# Changing a nanobody against a histidine kinase

The target is a histidine kinase from Pseudomonadota: MYVGDILRTNRAPAVTIGSSETVSIAANLMYASNVGALVVRNGSRSVDAAVIGMFSERDVVAVIAERGTGGLAAKVAQFISPRPLLSCNSQDALTDVERLMARHDIRHIPVIDNGRLVGVVSMRDIGFALEEAACAA

The starting nanobody, numbered sequentially: QLQLVESGGGLVQAGGSMRLSCAASGFSDIRWSGWHRQAPGKQRELVAKIQGGRTDYDDSVKGRFTISRDNTKNTVYLQMNSLKVEDTAVYYCAALVEEEPAAELYWGQGTQVTVSS

All structures and shifts in binding are computed predictions, unconfirmed by measurement.

## L to E at position 105, Y to F at position 106

Could you please tell me whether L to E at position 105 with Y to F at position 106 loses or gains affinity? It loses predicted affinity, so the starting design remains the template, the best design so far.

Binder L105 rests on target L29, and binder Y106 on target R45. The variant cannot be placed reliably. A charge beside leucine may be costly, but neither change is tested alone.

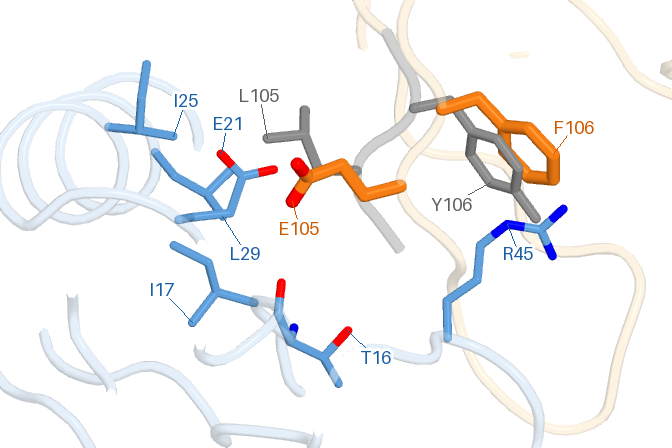
L to E at 105 and Y to F at 106 overlaid on the earlier pose, with old side chains gray, new ones orange and target residues, including L29 and R45, blue. In every panel, a dashed line is a polar contact in that particular model; the text follows the consensus of the predictions, so the two can differ.

## E to F at position 104

What happens to binding with E to F at position 104? It is predicted to improve, and this variant becomes the template.

Binder E104 forms a hydrogen bond to target T16 and a salt bridge to target R41. F104 gives up both and lies against the same residues, suggesting that their nonpolar portions suit a ring. Binder A103 also gains target V15, while binder P101 loses target L117.

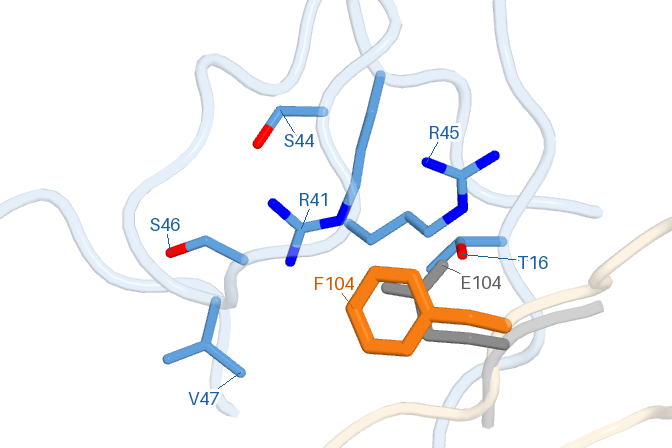
E to F at 104, with target T16 and R41.

## L to Y at position 105

Is complex formation favoured or disfavoured by L to Y at position 105? Strongly disfavoured in the prediction, so the template keeps L105.

That leucine touches target L29, whereas the tyrosine variant has no dependable pose. The larger, more polar ring probably fits this hydrophobic spot poorly.

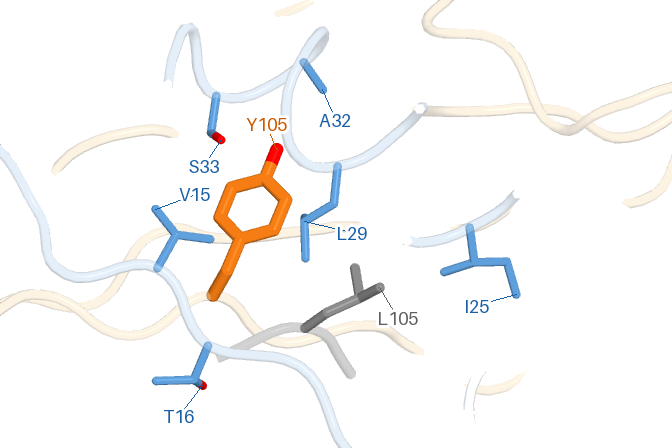
L to Y at 105, with target I25 and L29.

## P to A at position 101, A to N at position 102

Will P to A at position 101 and A to N at position 102 let the binder engage more strongly? Yes, far more strongly in the model, and both enter the template.

Like the proline, binder A101 makes a backbone hydrogen bond with target A14 and touches target V118. Binder A102 only grazes the surface, but N102 lies against target V47 and L117 and hydrogen-bonds to target R41 and the L117 backbone. Binder E100 gains target V47 and a salt bridge to target R116, although binder F104 leaves R41. Filling the space at 102 plausibly helps, but so might removing the proline.

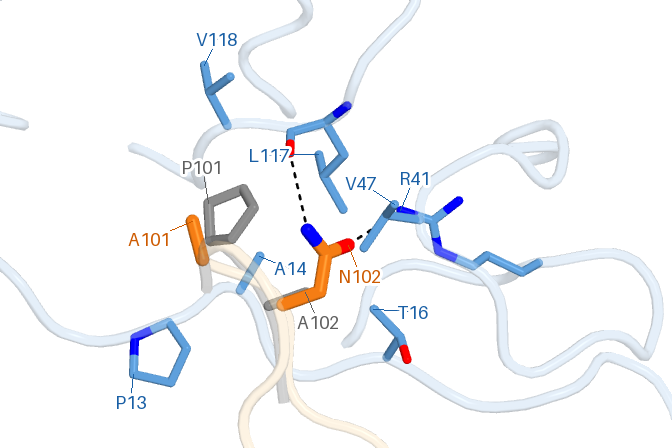
P to A at 101 and A to N at 102, with target A14, R41 and L117.

## E to Q at position 98, N to M at position 102

Do E to Q at position 98 and N to M at position 102 strengthen binding? Yes, predicted binding strengthens, and both are carried forward.

Binder position 98 sheds its charge and stays against target P13. Binder M102 trades asparagine's hydrogen bonds for packing across target T16, R41, V47 and L117, and binder F104 regains R41. A flexible, nonpolar chain seems to suit this patch, though either change could be responsible.

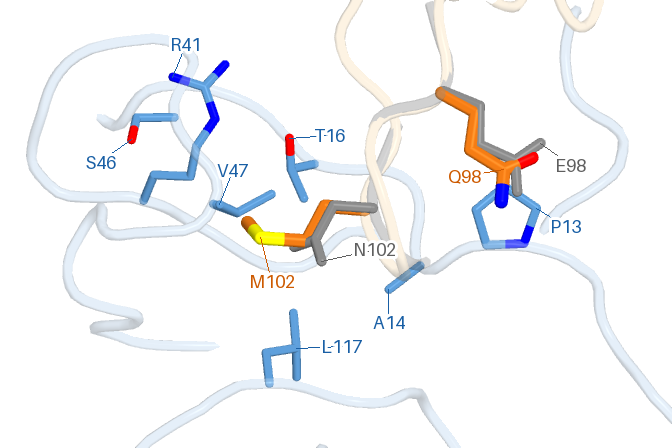
E to Q at 98 and N to M at 102, with target P13, V47 and L117.

## E to Y at position 100, A to H at position 103

Are E to Y at position 100 and A to H at position 103 tolerated without loss of affinity? No, computed affinity drops sharply, and the template stands.

Binder E100 pairs with target R116, while the backbone of binder A103 bonds to target A14 and T16. The variant's placement is uncertain. Tyrosine cannot form the salt bridge, and histidine may crowd the backbone pairing.

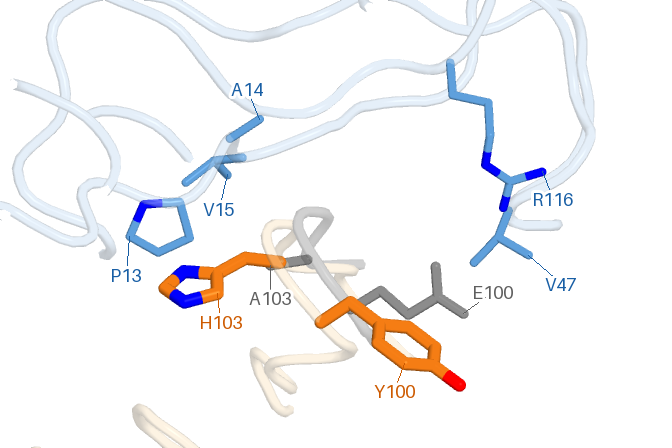
E to Y at 100 and A to H at 103, with target A14 and R116.

## L to F at position 96, E to R at position 99

Could you tell me whether L to F at position 96 with E to R at position 99 loses or gains affinity? It loses a great deal of predicted affinity, and neither change is kept.

Binder L96 meets target V15, and binder E99 meets target V47. No trustworthy pose emerges for the variant, so crowding by the ring and an unfavourable charge reversal are only possibilities.

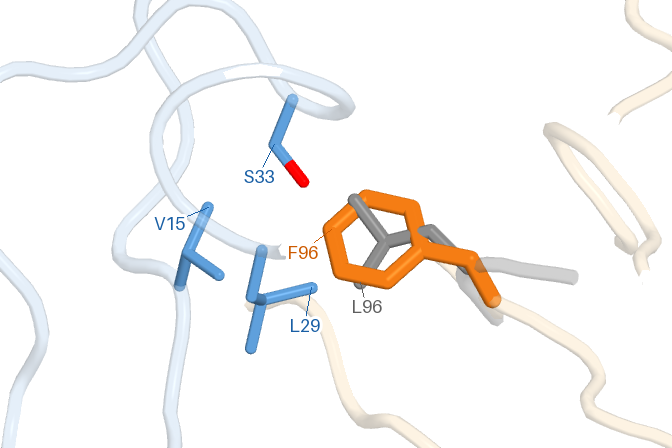
L to F at 96, with target V15, L29 and S33.

## F to Y at position 104, Y to W at position 106

What happens if we go with F to Y at position 104 and Y to W at position 106? Modelled binding gets much weaker, and the template stays.

Binder F104 touches target R41, R45 and S46. Y104 adds hydrogen bonds to the target backbone at R45 and V47, and binder W106 stays on R45. However, binder E99 and E100 both leave V47, and the salt bridge to target R116 breaks. These losses may outweigh the new bonds.

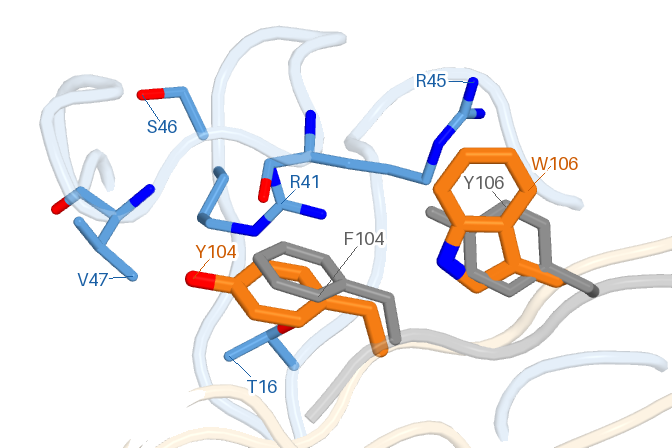
F to Y at 104 and Y to W at 106, with target R45 and V47.

## Q to P at position 98, F to Y at position 104

Is complex formation favoured or disfavoured by Q to P at position 98 and F to Y at position 104? It is predicted to be heavily disfavoured, so both are dropped.

Binder P98 still touches target P13, but binder Y104 keeps only target R41, and binder E99 and E100 again lose target V47. Proline may distort the loop, or the added hydroxyl may displace it.

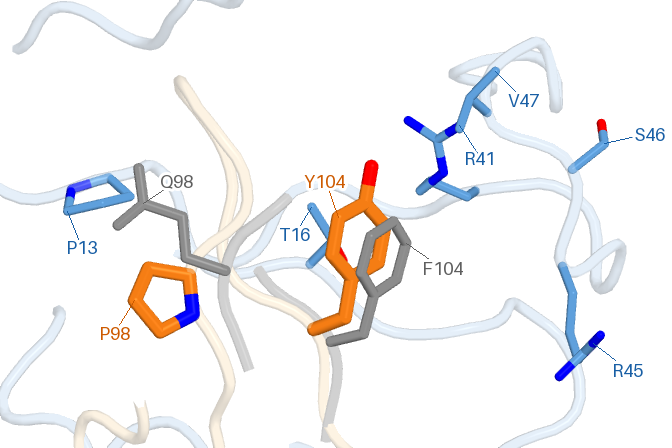
Q to P at 98 and F to Y at 104, with target P13 and R41.

## K to N at position 49, F to L at position 104

Will K to N at position 49 and F to L at position 104 let the binder engage more strongly? No, far less strongly in the model, leaving the template unchanged.

Binder K49 hydrogen-bonds to the backbone of target A32, which the shorter asparagine hardly reaches. Binder L104 holds target R45 but loses target R41 and S46. Reduced reach at either position could explain the decline.

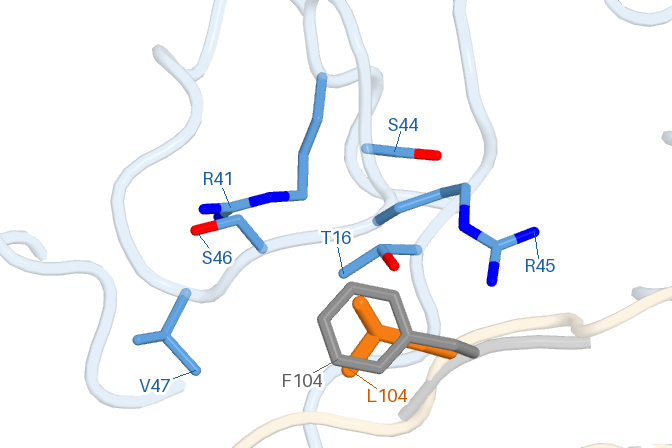
F to L at 104, with target R41, R45 and S46.

## E to G at position 100, F to E at position 104

Do E to G at position 100 and F to E at position 104 strengthen binding? No, predicted binding gets far weaker, and neither is adopted.

Binder G100 makes no lasting contact, giving up target V47 and R116. Binder E104 recovers its bonds to target T16 and R41, but glutamate already trails phenylalanine here as a single change. Glycine may add to the cost by loosening the loop.

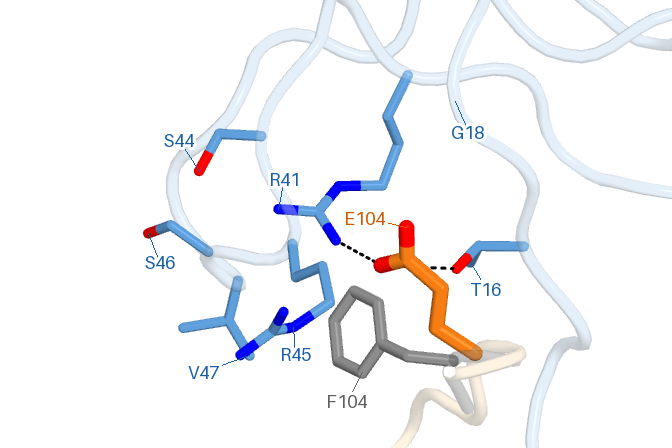
F to E at 104, with target T16 and R41.

## R to E at position 31, A to V at position 103

Are R to E at position 31 and A to V at position 103 tolerated? No, much of the computed affinity is lost, and the template holds.

Binder R31 leans on target P13, whereas E31 finds no stable partner. Binder V103 preserves the backbone bonds and adds target V15. Elsewhere, binder W32 and K49 lose their hydrogen bonds to target S33 and A32, hinting that one change or both shifts the nanobody on that helix.

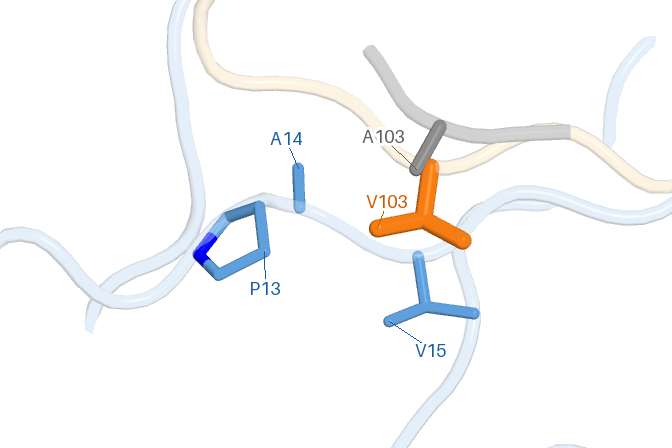
A to V at 103, with target P13, A14 and V15.

## L to W at position 105, Y to W at position 106

Would you kindly say whether L to W at position 105 with Y to W at position 106 loses or gains affinity? Predicted affinity falls steeply, so both are set aside.

Binder W105 touches target I25 as well as L29 but loses the template's backbone bond to target R45, which binder W106 still contacts. The hydrogen bonds from binder W32 and K49 to the target helix also disappear. The extra bulk may push the surfaces out of alignment.

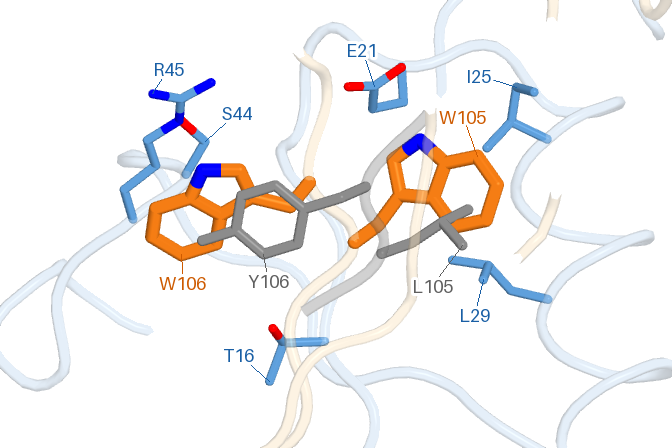
L to W at 105 and Y to W at 106, with target I25, L29 and R45.

## Y to I at position 106

Is complex formation favoured or disfavoured by Y to I at position 106? Disfavoured in the prediction, so the template retains Y106.

Both side chains touch target R45, but with isoleucine the backbone of binder L105 loses its hydrogen bond to that arginine. Tyrosine's flat ring may position it better than a branched chain does.

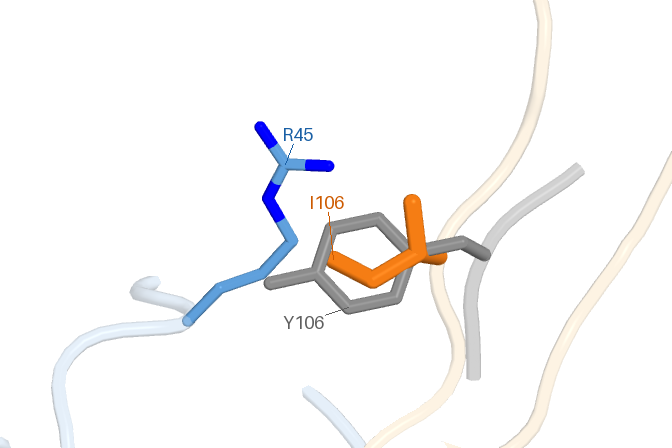
Y to I at 106, with target R45.

## Q to V at position 98, F to L at position 104

Will Q to V at position 98 and F to L at position 104 let the binder engage more strongly? No, it is expected to engage much less strongly, and neither is kept.

Binder V98 maintains contact with target P13, but binder L104 merely brushes target R41, R45 and S46, where phenylalanine rests. The backbone bond from binder L105 to R45 also goes. Losing the ring is a plausible cause, though valine may contribute.

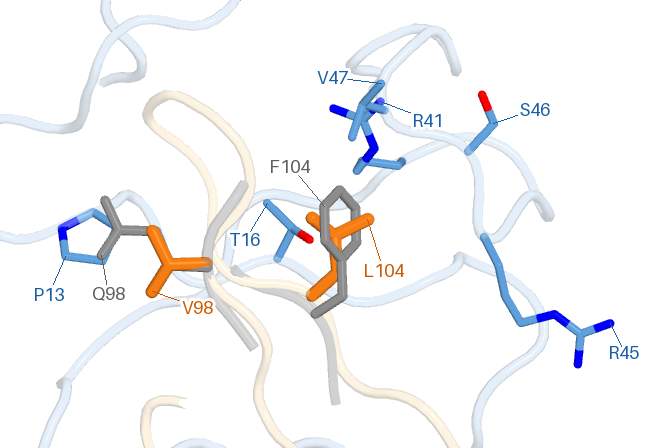
Q to V at 98 and F to L at 104, with target P13, R41 and R45.

## What this target wants from a binder

The best design, predicted to bind far better than the start, carries Q98, A101, M102 and F104: QLQLVESGGGLVQAGGSMRLSCAASGFSDIRWSGWHRQAPGKQRELVAKIQGGRTDYDDSVKGRFTISRDNTKNTVYLQMNSLKVEDTAVYYCAALVQEEAMAFLYWGQGTQVTVSS

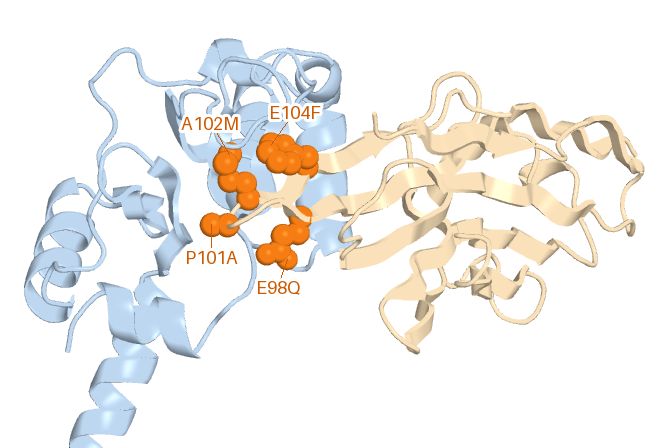
The whole final complex, with the target pale blue, the binder pale orange and changed side chains as orange spheres.

The predictions favour a CDR3 loop whose backbone pairs with target A14 and T16 through small residues at 101 and 103. Between them, a long, nonpolar side chain at 102 covers target T16, R41, V47 and L117. They also favour phenylalanine at 104 against target R41, R45 and S46, leucine at 105 on target L29, and tyrosine at 106 on R45. Binder E100's salt bridge to target R116 and the helix contacts of binder W32 and K49 appear worth preserving, although that evidence comes from paired changes.

The models argue against large rings at binder position 105, glutamate at 104 and isoleucine at 106. Less certainly, they disfavour a negative charge at 105 and leucine or tyrosine at 104. A new contact seems to offer little when established ones are lost elsewhere.